Student: The target is a DUF3168 domain-containing protein from Bifidobacterium: MSRVAELTEQLTERITEAGHGLILQVTTDPSLVKPSPGKVSLVIMPPYIAWDGWELEPNVTFKILAVAGTANTNTRGYDLILEAMDIMHQADVNMATATPVGFDLAGAGTLAAYEITLNPM

The starting antibody Fv is: VH: QVQLVQSGAEVKKPGASVKVSCKASGYTFTDDYMHWVRQAPGQGLEWMGYIEPEEGETSYHQNFKDRVTMTRDTSISTAYMELSRLRSDDTAVYYCARRPISGGSKTSFDIWGQGTTVTVSS VL: DIVMSQSPSSLSASVGDRVTITCKSSQSLYNKYTEKNDLAWYQQKPGKSPKLLIYWASTRASGVPDRFSGSGSGTDFTLTISSLQPEDFATYYCQQLGGLPTFGQGTKLEIK

Backbone model:
Amino acid sequence: MSRVAELTEQLTERITEAGHGLILQVTTDPSLVKPSPGKVSLVIMPPYIAWDGWELEPNVTFKILAVAGTANTNTRGYDLILEAMDIMHQADVNMATATPVGFDLAGAGTLAAYEITLNPM
Amino acid sequence: QVQLVQSGAEVKKPGASVKVSCKASGYTFTDDYMHWVRQAPGQGLEWMGYIEPEEGETSYHQNFKDRVTMTRDTSISTAYMELSRLRSDDTAVYYCARRPISGGSKTSFDIWGQGTTVTVSS
Amino acid sequence: DIVMSQSPSSLSASVGDRVTITCKSSQSLYNKYTEKNDLAWYQQKPGKSPKLLIYWASTRASGVPDRFSGSGSGTDFTLTISSLQPEDFATYYCQQLGGLPTFGQGTKLEIK
């Protein structure tokens, strides 16, 4: 349990430092997403945990929801998230897959988003 | 104290326009969405649209999108709703309502203006 | 638009009665990321603006008495007033925020 907390903190720190100017927030609570035009919000979701053997430390697979502050009626919101992914890559966030999705911001419609799955840590 | 104070009652003729103001105080105006809702006499609540006040982005219900304009002036923390080409069935009380982004009531309209009565009669 | 079907349209009851009001939405209001239902309840008295009672289907807003409770998920939601007080005679609205907002048609609660 302390390892998952440490990894979450490390991810948060790396992304926050690298994402200055584009990445508005990094949170673990999706209800705290505050859209801002031209910015991206990241939600670190509870990780998938797998024990491959009784003697081994578990593999921790994080999923990050990246949400653009622009409505997803065009590609602009997704382009912002692609830019944020470049920043995450440069910050050594080891991404495995990214899937475009929508994020329903209650009462304000659907924002462009990606579900980003990290390689196991 | 968080409050929304709206402009006074208006009497208009068909074909005219009305512009209702909503002044916010007690919170950071640009943090939260501002919605507009109307209520015809004896009827229920009808959502009209919203404005995001930092950048001015709007979304309008299909029934109003050709006639409504929502704006704001961030220097005086005030939102505006203008409805044009008024008809008698636009007679209603018009409310502004805050949709908070952060805080405990975020999936709701937690603060409402007092309402502005607009009467459209020939 | 997500359609909200609210019932009953009107209701007569006495002080001390338990009252239930229902809302059904035309599609699910559950958000898989927040794990909340984007459904609110409002009270409106004549000549006044609406007042928030419940958000997230079941969370009471600050200052709302314990006799008000919300329940339900997905498409079916209920507002319950466990013991009516004289000040509770009003019109009640549900509201979905799963998409762009829409309201139920209202339930007028009158004194018997």
């Amino acid at each position: 349990m302390s390892r998952v907390a440490e990894l979450t903190e490390q991810l948060t720190e790396r992304i926050t430092e690298a994402g200055h100017g584009l990445i508005l927030q990094v949170t673990t609570d999706p209800s705290l997403v505050k859209p801002s035009p031209g910015k991206v919000s990241l939600v670190i979701m509870p990780p998938y945990i797998a024990w491959d053997g009784w003697e081994l430390e578990p593999n921790v697979t994080f999923k990050i929801l990246a949400v653009a502050g622009t409505a997803n009626t065009n590609t602009r919101g997704y382009d912002l998230i692609l830019e944020a992914m470049d920043i995450m890559h440069q910050a050594d966030v080891n991404m495995a897959t990214a899937t475009p999705v929508g994020f329903d911001l209650a009462g304000a419609g659907t924002l462009a988003a990606y579900e980003i799955t990290l390689n196991p840590m | 104290q968080v409050q929304l104070v709206q402009s006074g009652a208006e009497v208009k003729k068909p074909g005219a326009s009305v512009k209702v103001s909503c002044k916010a105080s007690g919170y950071t105006f640009t943090d939260d969405y501002m919605h507009w809702v109307r209520q015809a006499p004896g009827q229920g609540l009808e959502w009209m649209g919203y404005i995001e006040p930092e950048e001015g982005e709007t979304s309008y219900h299909q029934n109003f999108k050709d006639r409504v304009t929502m704006t704001r002036d961030t220097s005086i923390s005030t939102a505006y709703m203008e409805l044009s080409r008024l008809r008698s069935d636009d007679t209603a009380v018009y409310y502004c309502a805050r949709r908070p982004i952060s805080g405990g009531s975020k999936t709701s309209f937690d603060i409402w203006g007092q309402g502005t009565t607009v009467t459209v009669s020939s | 638009d997500i359609v909200m079907s609210q019932s009953p349209s009107s209701l007569s009851a006495s002080v001390g009665d338990r009252v239930t009001i229902t809302c059904k939405s035309s599609q699910s209001l559950y958000n898989k990321y927040t794990e909340k239902n984007d459904l609110a309840w409002y009270q409106q008295k004549p000549g006044k603006s609406p007042k928030l009672l419940i958000y997230w289907a079941s969370t009471r807003a600050s200052g709302v008495p314990d006799r008000f409770s919300g329940s339900g998920s997905g498409t079916d939601f209920t507002l319950t007033i466990s013991s009516l007080q004289p000040e509770d005679f009003a019109t009640y609205y549900c509201q979905q925020l799963g998409g762009l907002p829409t309201f139920g048609q209202g339930t007028k609660l009158e004194i018997k």

Tutor: Every structure and outcome here comes from prediction, and nothing is measured.

Student: Numbering each chain sequentially, what do light T34D and light L100I do?

Tutor: The modelled interface deteriorates sharply. In the starting design, our template, light Thr34 rests against target Pro30 and Ser31, and light Leu100 against target Ala108. The variant has no reliable pose. Added charge or altered branching may fit poorly, but their effects cannot be separated.

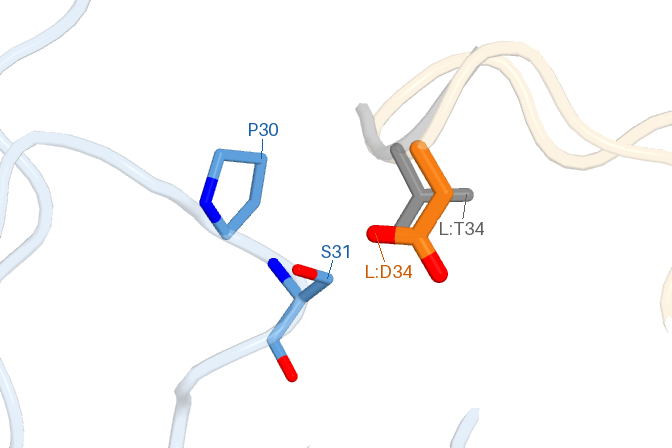
Light T34D beside target Pro30 and Ser31, with the old side chain gray, the new one orange and target residues blue. In every panel, a dashed line is a polar contact in that particular model; some don't hold up in repeat predictions, and the text doesn't count them.

Student: What about light T34A with light D38L?

Tutor: Again it deteriorates badly, with no dependable placement. Alanine offers less surface to target Pro30 and Ser31, while leucine replaces a carboxylate lying against target Ala106. Both variants remove light Thr34, which suggests it matters without proving it.

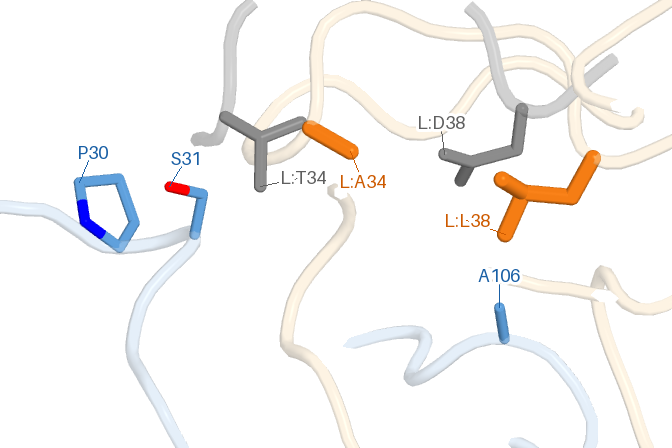
Light D38L and T34A with target Pro30, Ser31 and Ala106.

Student: And heavy R99F with light Y33V?

Tutor: The deterioration is large, and the pose becomes uncertain. Light Tyr33 ordinarily lies against target Leu65, Phe103 and Glu115 and hydrogen-bonds to that glutamate; valine has neither the reach nor the hydroxyl. Phenylalanine likewise cannot reproduce heavy Arg99's hydrogen bond to the target's Ala106 backbone.

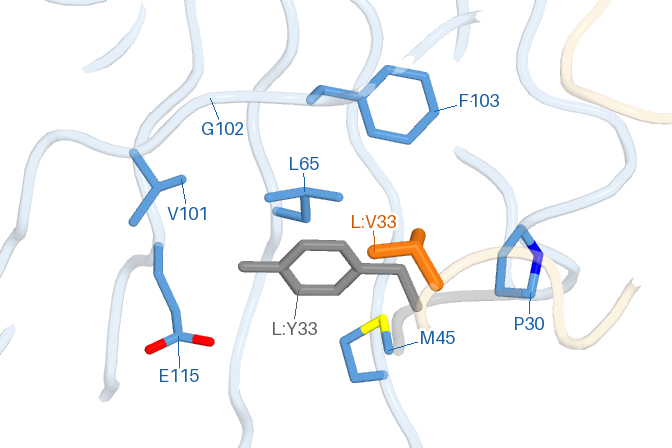
Light Y33V near target Leu65, Phe103 and Glu115.

Student: How do heavy K106T and light Y33Q fare?

Tutor: The modelled interface deteriorates severely, leaving no trustworthy contacts to read. Threonine may be too short to keep heavy Lys106's hydrogen bond to target Ser31. Glutamine can form hydrogen bonds, but probably cannot cover target Leu65 and Phe103 as a ring does.

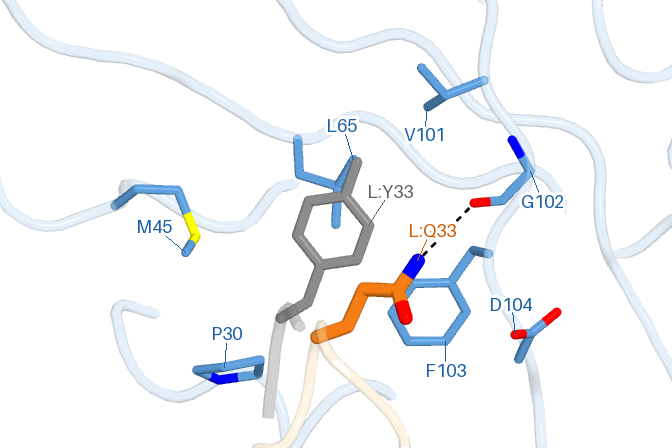
Light Y33Q near target Met45, Leu65 and Phe103.

Student: What happens with heavy Y50N and heavy R99K?

Tutor: The modelled interface is essentially unchanged, so the template stays. Heavy Tyr50 touches target Ala108 and hydrogen-bonds to its backbone; asparagine bonds to the neighbouring Gly107 backbone instead. Heavy Lys99 still touches target Ala106, without arginine's hydrogen bond, and heavy Thr107 loses contact with that alanine. Neither original hydrogen bond seems indispensable.

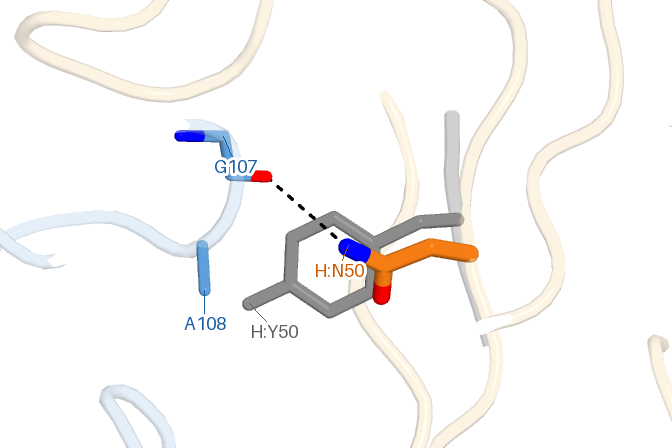
Heavy Y50N beside target Gly107 and Ala108.

Student: And light Y33F with light L97N?

Tutor: This pair brings a steep deterioration and no credible pose. Phenylalanine keeps the ring but lacks the hydroxyl for target Glu115. Light Leu97 lies against target Ala106 and Gly107, sharing a backbone hydrogen bond with the latter, and polar asparagine may suit that spot poorly. Either edit could be responsible.

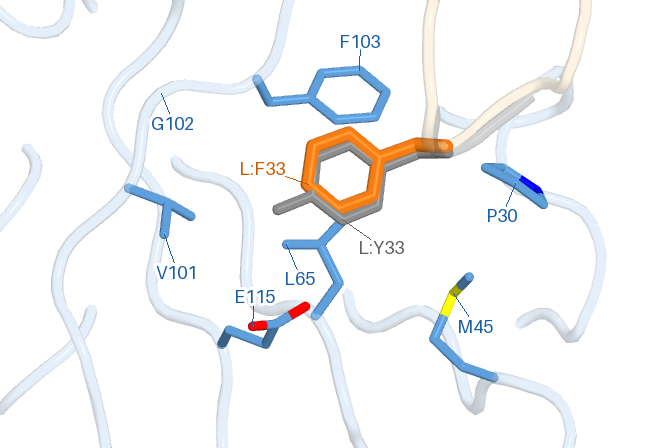
Light Y33F among target Leu65, Phe103 and Glu115.

Student: What if light Y33V accompanies light W56K?

Tutor: The modelled interface deteriorates greatly, again without a reliable pose. Two rings disappear, including light Trp56, which leans on target Ser31. All four variants replacing light Tyr33 fare this way, implicating it, although each carries a second edit.

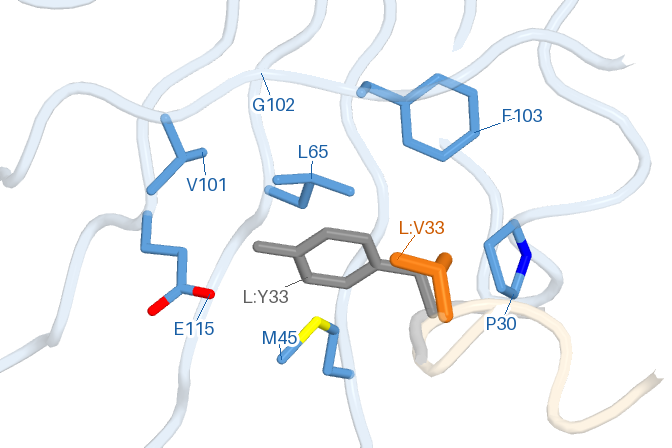
Light Y33V, laid onto the template's pose, near target Leu65, Phe103 and Glu115.

Student: What do heavy I101Y and light N31H do?

Tutor: The modelled interface improves, and this variant becomes the template. Heavy Tyr101 keeps isoleucine's contacts with target Lys34 and Pro35 and also reaches Leu105. Light His31 preserves the hydrogen bond to the target's Asp104 backbone while adding packing against Phe103 and Asp104. Elsewhere, the heavy Thr58 backbone bonds to target Asn72. Both rings plausibly fill spare room, though neither earns the credit alone.

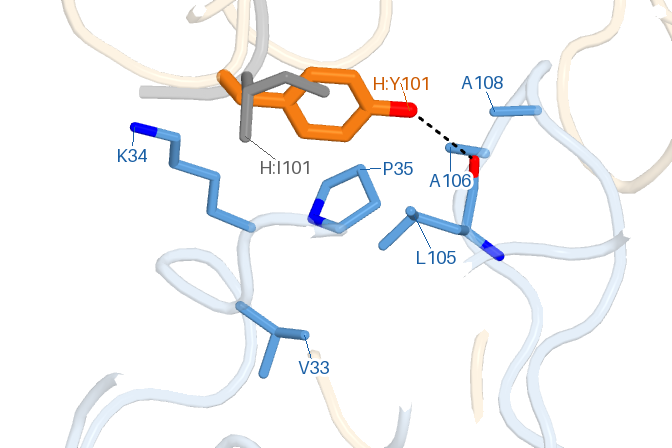
Heavy I101Y with target Lys34, Pro35 and Leu105.

Student: How about heavy Y50A with light G98N?

Tutor: The modelled interface deteriorates. Heavy Ala50 loses tyrosine's packing and hydrogen bond at target Ala108, while light Asn98, like glycine, only grazes target Asp104. Heavy Tyr33 also loses target Ala108, and light Leu97 its packing on target Gly107. New backbone hydrogen bonds elsewhere apparently cannot offset this thinner coverage.

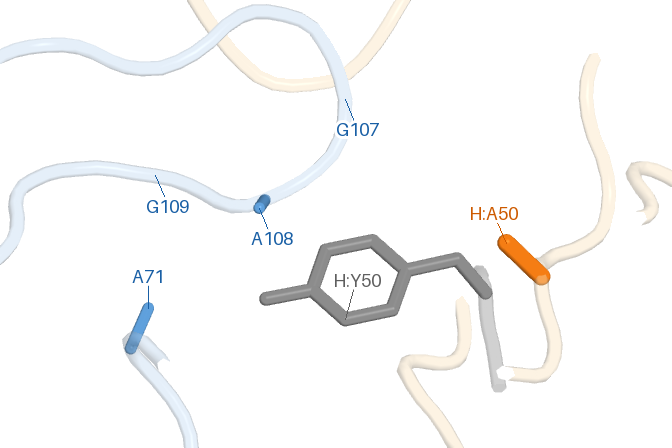
Heavy Y50A near target Gly107, Ala108 and Gly109.

Student: And heavy Y101I with light H31E?

Tutor: It deteriorates sharply. Heavy Ile101 touches target Lys34 and Leu105 but misses Pro35. Light Glu31 gives up histidine's packing and hydrogen bond and puts a negative charge beside target Asp104. Since the starting design accommodates that isoleucine, repulsion is the likelier main cause.

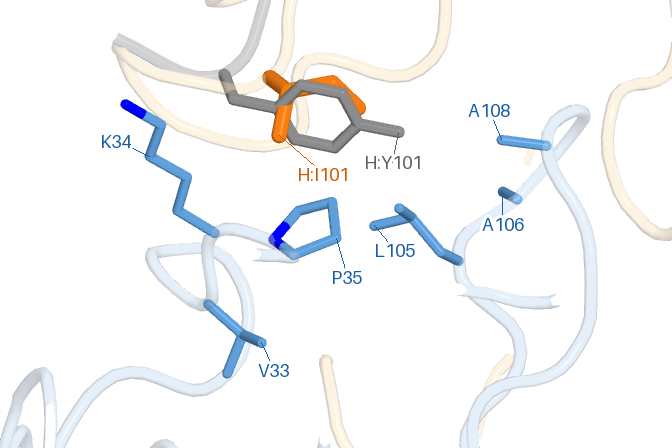
Heavy Y101I with target Lys34, Pro35 and Leu105.

Student: What comes of heavy R99H with light G98R?

Tutor: The modelled interface improves, and both edits enter the template. Light Arg98 lies against target Asp104 and forms a salt bridge where glycine hardly made contact. Heavy His99 keeps touching target Ala106 without arginine's hydrogen bond, and heavy Tyr101 now bonds to that backbone. Some contacts vanish, including heavy Asp31's salt bridge to target Lys34. The new charge pair plausibly helps, but it is not tested alone.

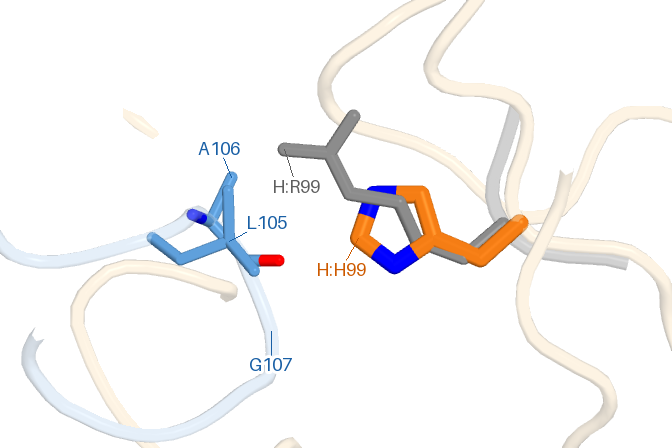
Heavy R99H beside target Leu105, Ala106 and Gly107.

Student: And heavy E55D with heavy H99L?

Tutor: The modelled interface improves again, making this the template. Heavy Asp55 touches target Pro37 as glutamate does, while heavy Leu99 extends the contact from target Ala106 to Gly107. A nonpolar side chain may suit these small residues. Heavy Asp31 also regains its salt bridge, although heavy Glu57 loses a hydrogen bond to target Thr70, so the cause remains uncertain.

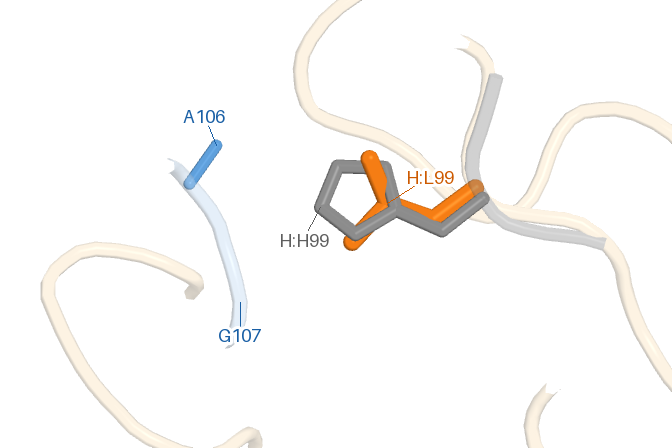
Heavy H99L beside target Ala106 and Gly107.

Student: What about heavy Y33V with heavy Y101R?

Tutor: A large deterioration follows. Heavy Tyr33 spans target Pro35, Leu105 and Ala108, whereas valine makes no lasting contact. Heavy Arg101 retains only target Leu105, losing Lys34, Pro35 and the Ala106 hydrogen bond. The loss of aromatic packing across these two target segments probably explains it.

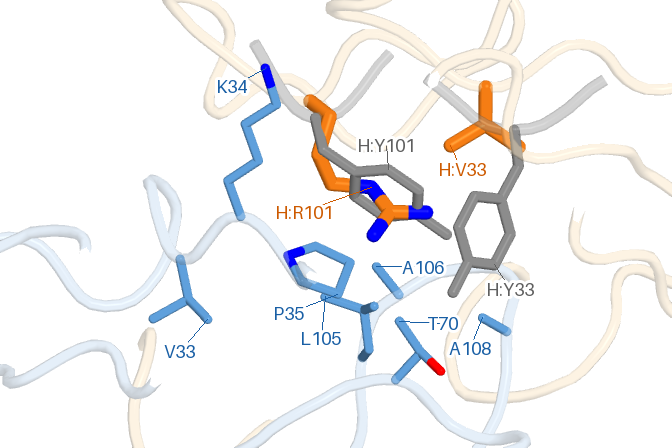
Heavy Y101R and Y33V near target Lys34, Pro35, Leu105 and Ala108.

Student: How do heavy D55T and heavy T58G fare?

Tutor: The modelled interface holds about level, and the template stays. Heavy Thr55 still touches target Pro37, suggesting that charge is unnecessary there. Heavy Gly58 only brushes target Asn72, where threonine has no consistent contact in this template. Heavy Glu52 gains hydrogen bonds to target Thr70 and Asn72, while light His31 loses packing on target Asp104, perhaps cancelling the gain.

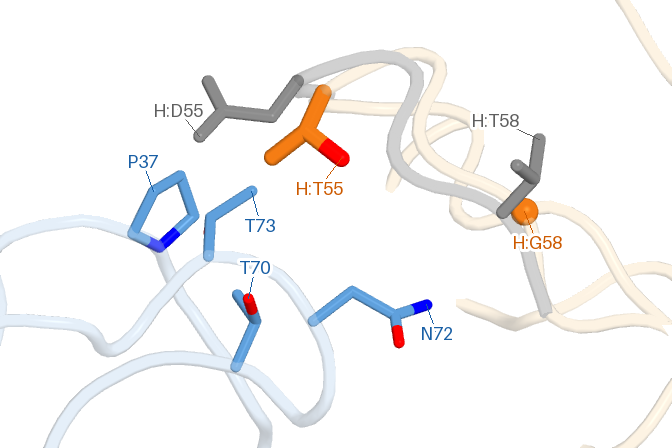
Heavy D55T and T58G near target Pro37, Thr70 and Asn72.

Student: Which design comes out best overall?

Tutor: The template carrying heavy E55D, R99L and I101Y with light N31H and G98R. Its modelled interface is confidently placed and improves greatly on the start: VH: QVQLVQSGAEVKKPGASVKVSCKASGYTFTDDYMHWVRQAPGQGLEWMGYIEPEDGETSYHQNFKDRVTMTRDTSISTAYMELSRLRSDDTAVYYCARLPYSGGSKTSFDIWGQGTTVTVSS VL: DIVMSQSPSSLSASVGDRVTITCKSSQSLYHKYTEKNDLAWYQQKPGKSPKLLIYWASTRASGVPDRFSGSGSGTDFTLTISSLQPEDFATYYCQQLRGLPTFGQGTKLEIK

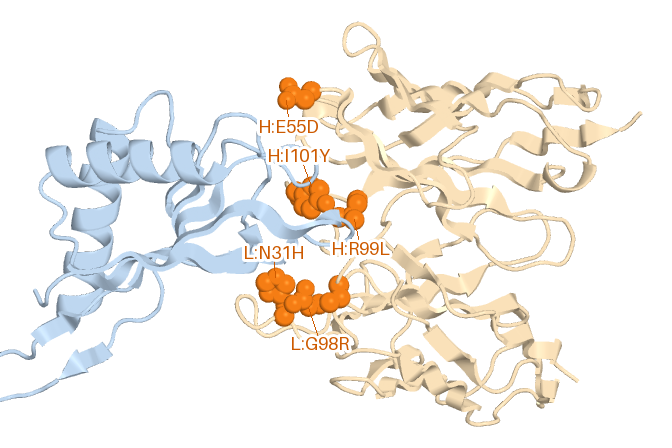
The final complex, with the target pale blue, the binder pale orange and side chains that differ from the start as orange spheres.

Student: What does this target want from a binder?

Tutor: The predictions favor aromatic coverage: heavy Tyr33 and Tyr101 across target Pro35 and Leu105, and light Tyr33 against target Leu65 and Phe103, with a hydroxyl for Glu115. Around target Asp104, they favor light His31 for packing and a backbone hydrogen bond, and positive light Arg98 for a salt bridge. Along target Ala106 to Ala108, they favor close packing from heavy Leu99 and Tyr50 and light Leu97 and Leu100, while heavy position 55 looks more tolerant.

Because the edits come in pairs, these individual preferences are inferences. The predictions argue against a negative charge beside target Asp104, alanine at heavy position 50, replacing light Thr34, and giving up the tyrosines at heavy 33, heavy 101 or light 33.